Interviewer: What surface of the target does the binder cover?

Designer: A mostly helical face of Mini-ribonuclease 3 from Tissierellia, where a hydrophobic strip runs alongside charged and polar side chains. The binder, an 88-residue minibinder, lays its first helix along it. All structures and outcomes here are predictions from scoring computer-built interfaces, not measurements.

Interviewer: The target sequence is: MITDEVYQMDVLNLAFLGDAVYELLVREMISTKNTRVNELHKEAIHFVSANSQCADLDVIWEDLDEREQTIVKRARNKRLHAPKHTKPQVYTLATGFEALFGALYLSGEKERIAGLFEKIKENKYGNNR

The starting binder is: GSSDEDKEIFAELSELEIEFAVELARAMSKAGKEDSPENRELLRRLARFIEEFEKLKAKAYGSGDLEKYLEDLKKLYEDLIKLIEAAS

Computed backbone of the complex, before any changes:
């Protein structure tokens, strides 16, 4: 797919892919800490929560270019049915976060993905701001 | 040792989950470009693949059986590719 076509895709389809992409990034990060593989899955769940992704979106927001920010804004403008006990705004922002990573992956932007994820990791484990 | 075998299964699962999601997202994008009875039926069938994938993931989370998850996901992926090829 060419990049322009990717950025025109439905954000829910992009978020479905982005969920898998982001989970891989988290699992790779956790695995470098000598965690057993069957425990990696259980630990990754806590990093891929809607609340965590919403917070991580805030961390990277100013690094995003206009097209990348537009993906997130499109997700905010959709009427999404949040799971029980998840605030609709948090769910919508988390969906946009996933859609961003889905779009970057389909566009072949692996270095961009790595750069954004490094900033997220630095915020969580490095200087703590 | 067993740690190496677990890492191989996990890596294979991660690659397959990504490949499945890519092919599904691309197929849904293509089918959504034009409204037709054929594309609406294809989108409905693709949505069932999303449902089945989520069921397999939930079952694997509950059991911890990564080998079974990998086996089942391979079969689901093969079925997805057959659907996409038949629709092309």
């Amino acid at each position: 797919m060419i990049t322009d076509e990717v950025y025109q895709m439905d954000v829910l389809n992009l978020a479905f892919l982005g969920d898998a992409v982001y989970e891989l990034l988290v699992r790779e990060m956790i695995s470098t800490k000598n965690t057993r593989v069957n425990e990696l899955h259980k630990e990754a769940i806590h990093f891929v929560s809607a609340n965590s992704q919403c917070a991580d979106l805030d961390v990277i927001w100013e690094d995003l270019d206009e097209r990348e920010q537009t993906i997130v804004k499109r997700a905010r403008n959709k009427r999404l049915h949040a799971p029980k006990h998840t605030k609709p705004q948090v769910y919508t922002l988390a969906t946009g976060f996933e859609a961003l990573f889905g779009a970057l992956y389909l566009s072949g932007e692996k270095e961009r993905i790595a750069g954004l994820f490094e900033k997220i990791k630095e915020n969580k484990y490095g200087n703590n701001r | 040792g067993s740690s190496d075998e677990d890492k191989e299964i996990f890596a294979e699962l991660s690659e397959l989950e990504i490949e499945f999601a890519v092919e599904l997202a691309r197929a849904m994008s293509k089918a959504g470009k034009e409204d037709s009875p054929e594309n609406r039926e294809l989108l409905r069938r693709l949505a069932r693949f999303i449902e089945e994938f989520e069921k397999l993931k939930a079952k694997a989370y509950g059991s911890g059986d990564l080998e079974k998850y990998l086996e089942d996901l391979k079969k689901l992926y093969e079925d997805l590719i057959k659907l996409i090829e038949a629709a092309s």

What happens when the binder takes E17K/A21T?

Designer: The pair is predicted to be severely damaging. Binder E17 originally forms a salt bridge with target R27, while A21 rests against target F16 and L17. The candidate has no reliable pose, so its contacts are unknown. Lysine might repel R27, or threonine might crowd the hydrophobic patch. The starting sequence remains the working design.

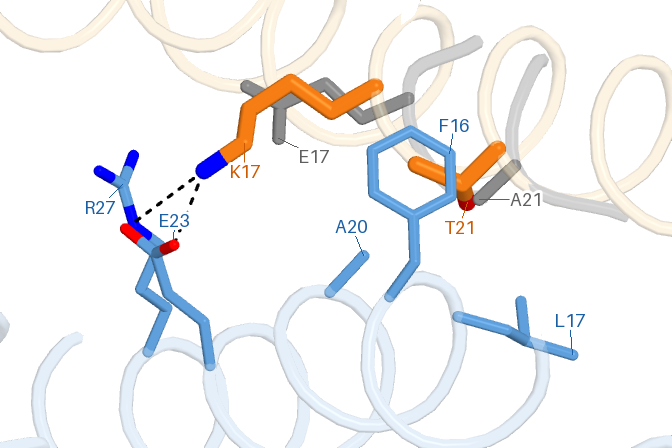
E17K/A21T near target F16, L17 and R27, with old side chains gray, new ones orange and target residues blue. Dashes in these pictures mark polar contacts in a single prediction; the description keeps to bonds found in a majority of the models.

Interviewer: And E17A/A25P?

Designer: It is far inferior by the score, again without a trustworthy pose. Alanine cannot keep the salt bridge to target R27. Proline replaces an alanine that grazes target M9 and N13, and could disrupt the first helix because it lacks a backbone amide hydrogen. This candidate cannot separate those effects.

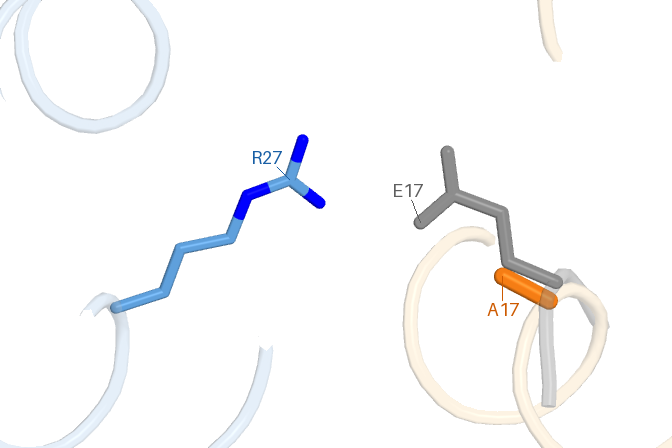
E17A overlaid on the working design's pose, with target R27.

Interviewer: What about S14Q/V22H?

Designer: It is predicted to impair binding greatly. Binder S14 lies at the edge of target L24 and R27, and V22 nestles against target L17, Y105 and L106. No dependable pose emerges. A bulky, polar histidine may fit that greasy site poorly, though glutamine could also contribute.

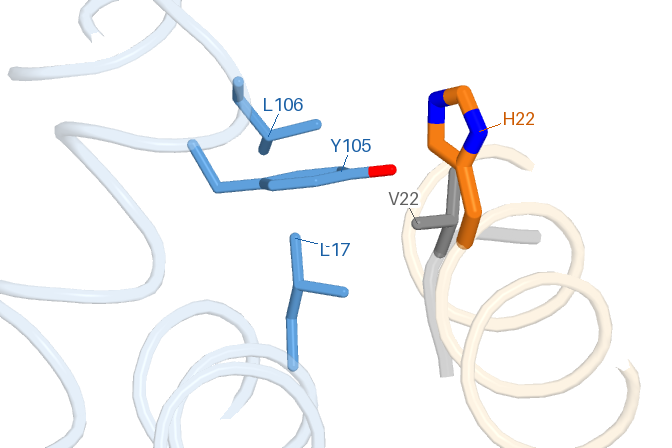
V22H beside target L17, Y105 and L106.

Interviewer: How does E15K fare?

Designer: It is predicted to be advantageous and enters the working design. Neither side chain holds a steady contact with the target, although binder K7 gains a hydrogen bond to the backbone of target K33. The charge reversal may suit nearby acidic residues, but the local contacts don't explain the gain.

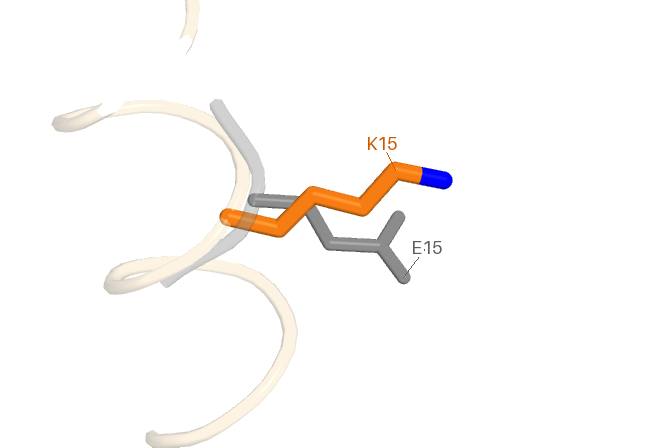
E15K, with no target residue close enough to be drawn.

Interviewer: What does S3E do?

Designer: It is inferior by the score, so serine stays. Near the binder's tip, a faint contact with target T35 becomes a faint one with N34. Farther away, binder F20 leaves target F16, and K57 loses its salt bridge to target D19. The pose may shift, for reasons that are unclear.

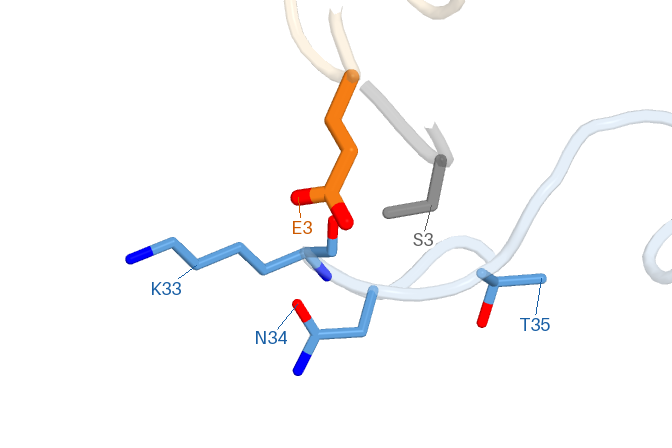
S3E near target K33, N34 and T35.

Interviewer: And I18V/V22A?

Designer: Together they are predicted to improve binding, and both are carried forward. Binder V18 keeps isoleucine's contacts with target A20, L24 and Y105 and also reaches V21. A22 retains target L17 but gives up Y105 and L106. The K7 hydrogen bond disappears, as do binder F20's packing on target F16 and K57's salt bridge to target E23. Smaller side chains may let the helix seat more comfortably, though neither mutation can be credited alone.

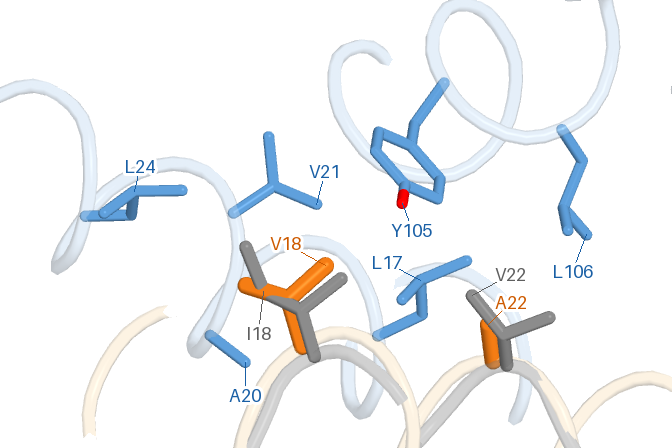
I18V/V22A among target L17, A20, V21, L24, Y105 and L106.

Interviewer: What comes of R26Y/S29E?

Designer: The score is essentially unchanged, and the working design stands. Binder Y26 keeps arginine's contact with target M1 but loses L106. E29 lies against target M9, as serine does, and adds hydrogen bonds to N13 and the D10 backbone. Such exposed bonds compete with water and may be worth little, or the mutations may offset each other.

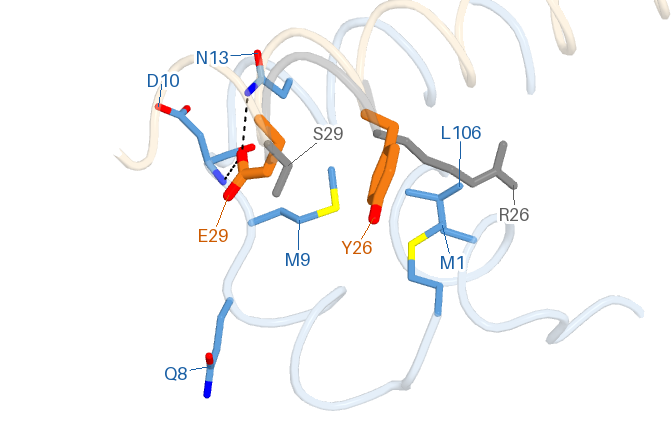
R26Y/S29E near target M1, M9, D10, N13 and L106.

Interviewer: How about E17R/K33E?

Designer: This candidate is predicted to be damaging and is dropped. Binder position 17 switches its salt bridge from target R27 to E23, and position 33 loses a glancing contact with target E5. Binder Y61 gains contacts with target E23 and R27, while S14 loses a hydrogen bond to R27. Arginine beside R27, or glutamate near E5, could bring like charges together.

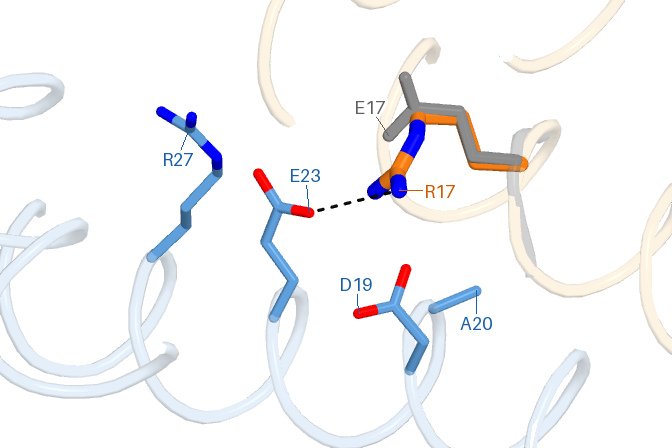
E17R near target D19, A20, E23 and R27.

Interviewer: And A11I/G32Q?

Designer: It is superior by the score and becomes the working design. Neither original residue steadily engages the target. Now binder I11 lies against target R27 and E28, presumably along their nonpolar stems, and Q32 hydrogen-bonds to target N13. Binder F10 also gains target H41, while S14 and K15 meet target L24. Extending the interface at both ends plausibly helps, though each mutation's share is unknown.

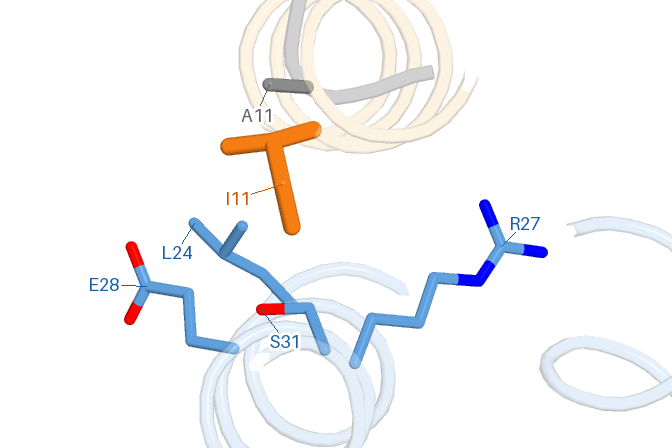
A11I beside target L24, R27, E28 and S31.

Interviewer: What does A25T change?

Designer: It is predicted to be tolerated, with no clear gain, so alanine stays. Binder T25 preserves the packing against target N13 and adds a hydrogen bond to its backbone. That bond may only repay the cost of threonine's weaker preference for helices.

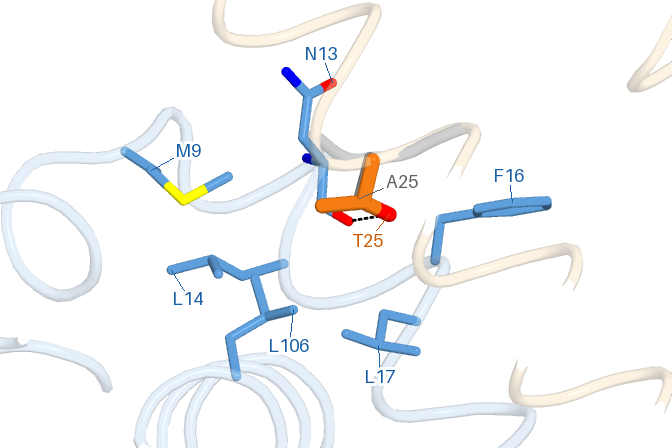
A25T near target M9, N13, F16 and L17.

Interviewer: What about A21L/R26W?

Designer: The combination is predicted to impair binding and is set aside. Binder L21 still meets target F16 and L17, and W26 trades target M1 for I2, E5 and V6 while keeping L106. Binder E54 reaches target F16, but the binder's L24 leaves it. Binder F10 loses target L40 and H41, gaining a backbone hydrogen bond with R27. The added bulk may lever the helix out of position.

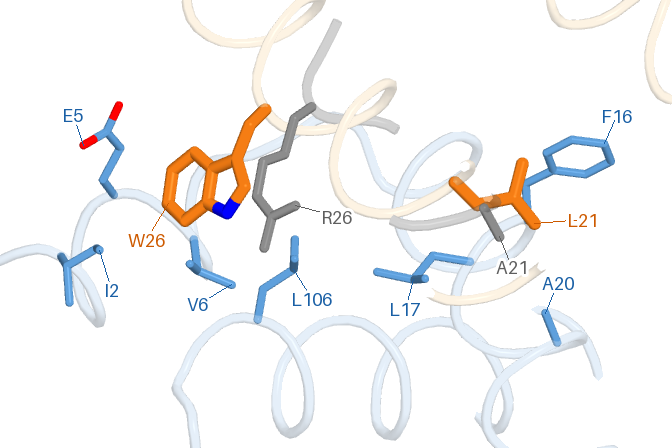
A21L/R26W with target I2, E5, V6, F16, L17 and L106.

Interviewer: And F53M, in the binder's second helix?

Designer: The score is about level, and the mutation is not kept. Phenylalanine packs against target F16, whereas methionine only brushes it, and binder S14 loses its hydrogen bond to target R27. Neither contact appears essential.

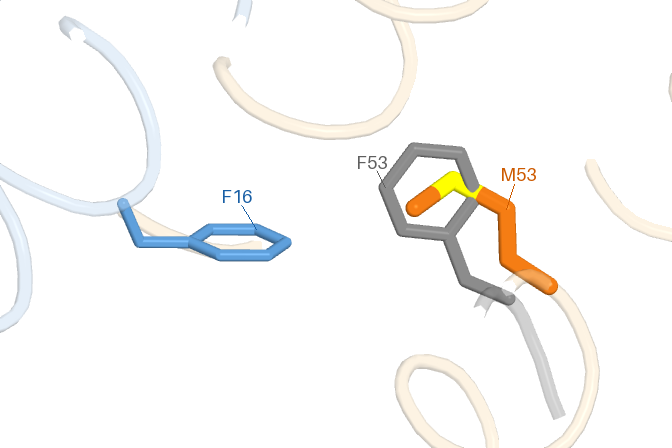
F53M beside target F16.

Interviewer: How does the binder take L24Y?

Designer: It is predicted to be tolerated, without displacing the working design. Tyrosine covers target F16 as leucine does, though binder F53 loses touch with that ring. Binder S14 trades its hydrogen bond to target R27 for packing, and Y61 also leans on R27. The larger residue seems to redistribute contact without adding value.

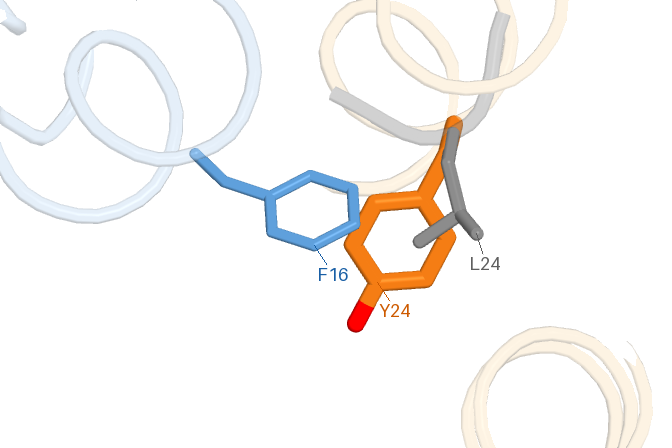
Binder L24Y beside target F16.

Interviewer: What happens with E17I/Y61L?

Designer: The predicted effect is neutral, so neither is adopted. Binder I17 forfeits the salt bridge to target R27 and only skims A20. L61 replaces tyrosine's hydrogen bond to target R27 and contact with H41 with packing along E23 and R27. Binder D6 leaves target V37, and F10 leaves L40 and H41. The new packing may compensate, or these contacts may matter little.

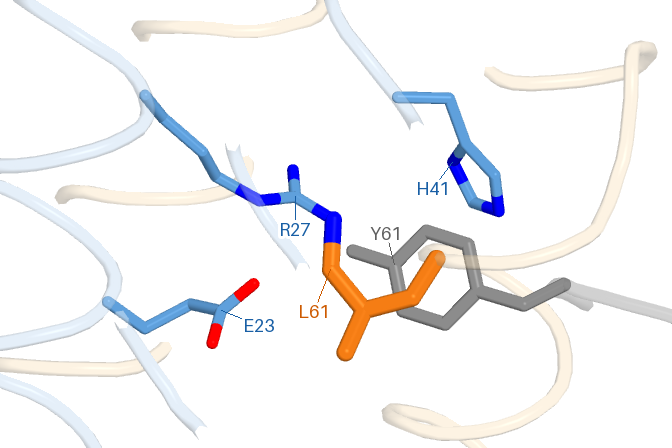
Y61L near target E23, R27 and H41.

Interviewer: And E17A by itself?

Designer: It is predicted to be tolerated, and the working design is unchanged. The salt bridge to target R27 gives way to a slight touch on A20. Binder I11 reaches target S31, while K57 and Y61 make polar contacts with target E23. The bridge is therefore dispensable in this background, which points toward proline as the trouble in E17A/A25P.

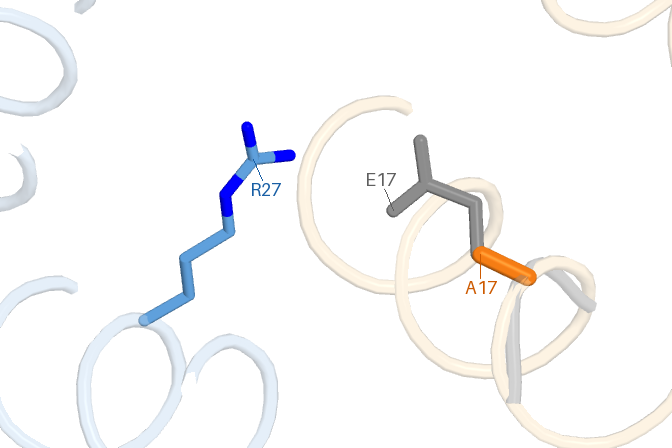
E17A beside target R27.

Interviewer: What does F53D/L66F do?

Designer: It roughly ties by the score and is not carried forward. Binder D53 loses hold of target F16, while F66, in the third helix, turns a marginal contact with target V37 into real packing. Binder K7 also meets target T35. Gains could mask a loss, but as with methionine, the ring at 53 looks optional.

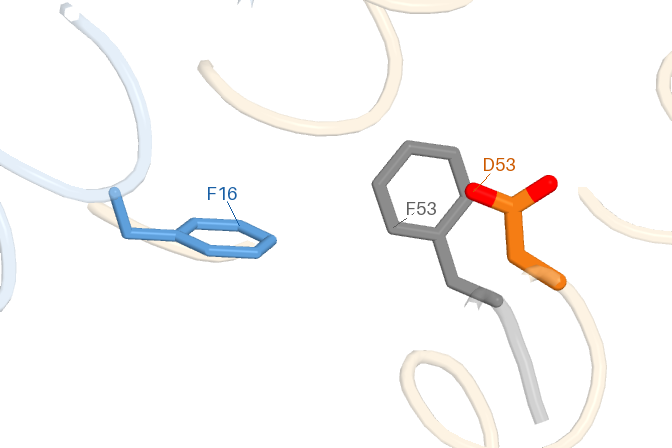
F53D near target F16.

Interviewer: How about D6N?

Designer: No real change is predicted, so aspartate remains. Binder D6 rests against target V37, whereas asparagine finds no steady partner. Neither that peripheral contact nor the negative charge seems to contribute much.

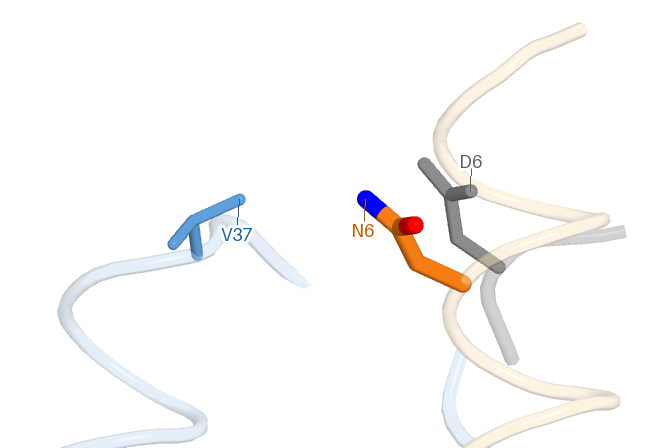
D6N near target V37.

Interviewer: And A25P/L66A?

Designer: This is predicted to be highly damaging and is discarded. Binder P25 still touches target N13, and A66 loses leucine's faint contact with target V37. Binder S29 leaves target M9, while K7 and Y61 gain packing on target T35 and R27. These modest shifts hardly explain the drop. Both proline candidates fare very poorly, suggesting helix distortion, though shrinking L66 could also loosen the binder's fold.

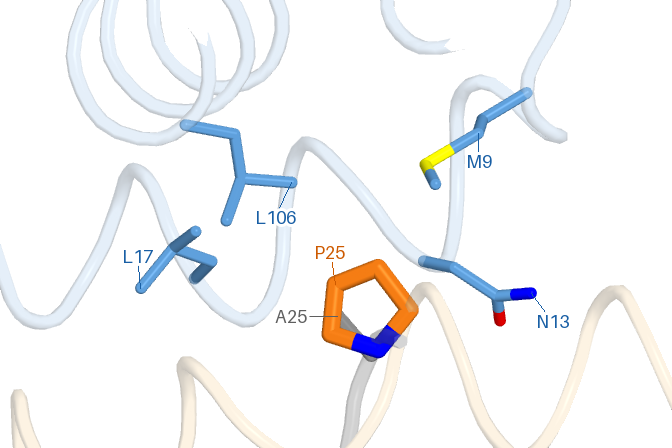
A25P near target M9, N13, L17 and L106.

Interviewer: What comes of V18T/A21F?

Designer: It is far inferior by the score, leaving the working design in place. Binder T18 keeps target V21 and Y105 and hydrogen-bonds to the A20 backbone, but loses L24. F21 contacts target F16 and L17 as alanine does, yet binder L24 and F53 both lose F16. Binder I11 gains target S31. A hydroxyl may be costly in this hydrophobic site, and the large ring may push its neighbors away.

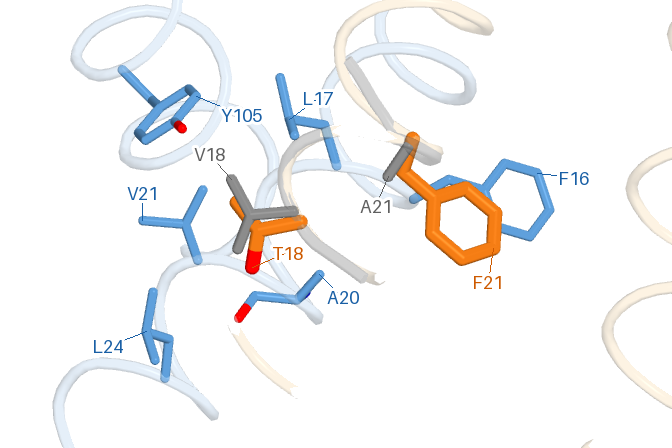
V18T/A21F among target F16, L17, A20, V21, L24 and Y105.

Interviewer: Which design is best overall?

Designer: The one carrying A11I/E15K/I18V/V22A/G32Q. It is far superior to the start by the score, with a confidently predicted interface.

Its sequence is: GSSDEDKEIFIELSKLEVEFAAELARAMSKAQKEDSPENRELLRRLARFIEEFEKLKAKAYGSGDLEKYLEDLKKLYEDLIKLIEAAS

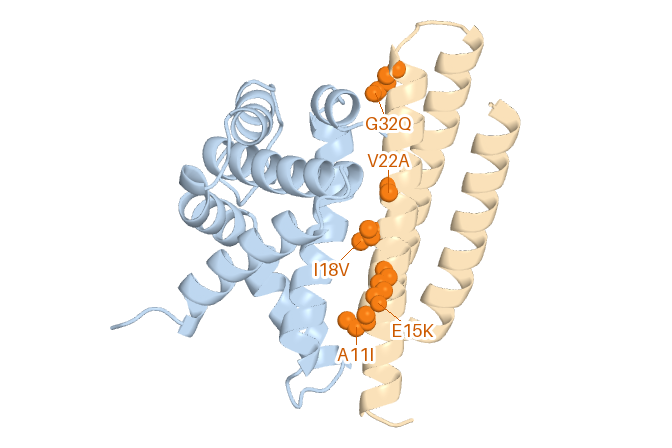
The whole final complex, with the target pale blue, the binder pale orange and side chains that differ from the start as orange spheres.

Interviewer: So what does this target want from a binder?

Designer: The predictions favor an unbroken helix with compact, nonpolar side chains at its center. Binder V18, A21 and A22 cover the strip formed by target F16, L17, A20, V21, L24 and Y105. Every candidate that enlarges A21 scores worse, although each carries another mutation too.

Around that center, binder L24 and I50 rest on target F16, and F10 covers target R27, L40 and H41. The favored design extends the interface with a hydrophobic residue at binder position 11, against target R27 and E28, and a hydrogen-bonding one at 32, facing target N13. It also prefers lysine to glutamate at 15. Binder positions 6 and 53 look permissive, 24 accepts an aromatic ring, and 17 can do without its salt bridge.

The predictions argue against glutamate at binder position 3 and, from paired mutations, against proline at 25, bulk at 21 or 22, a polar residue at 18 and positive charge at 17. An extra hydrogen bond alone does not promise better predicted binding.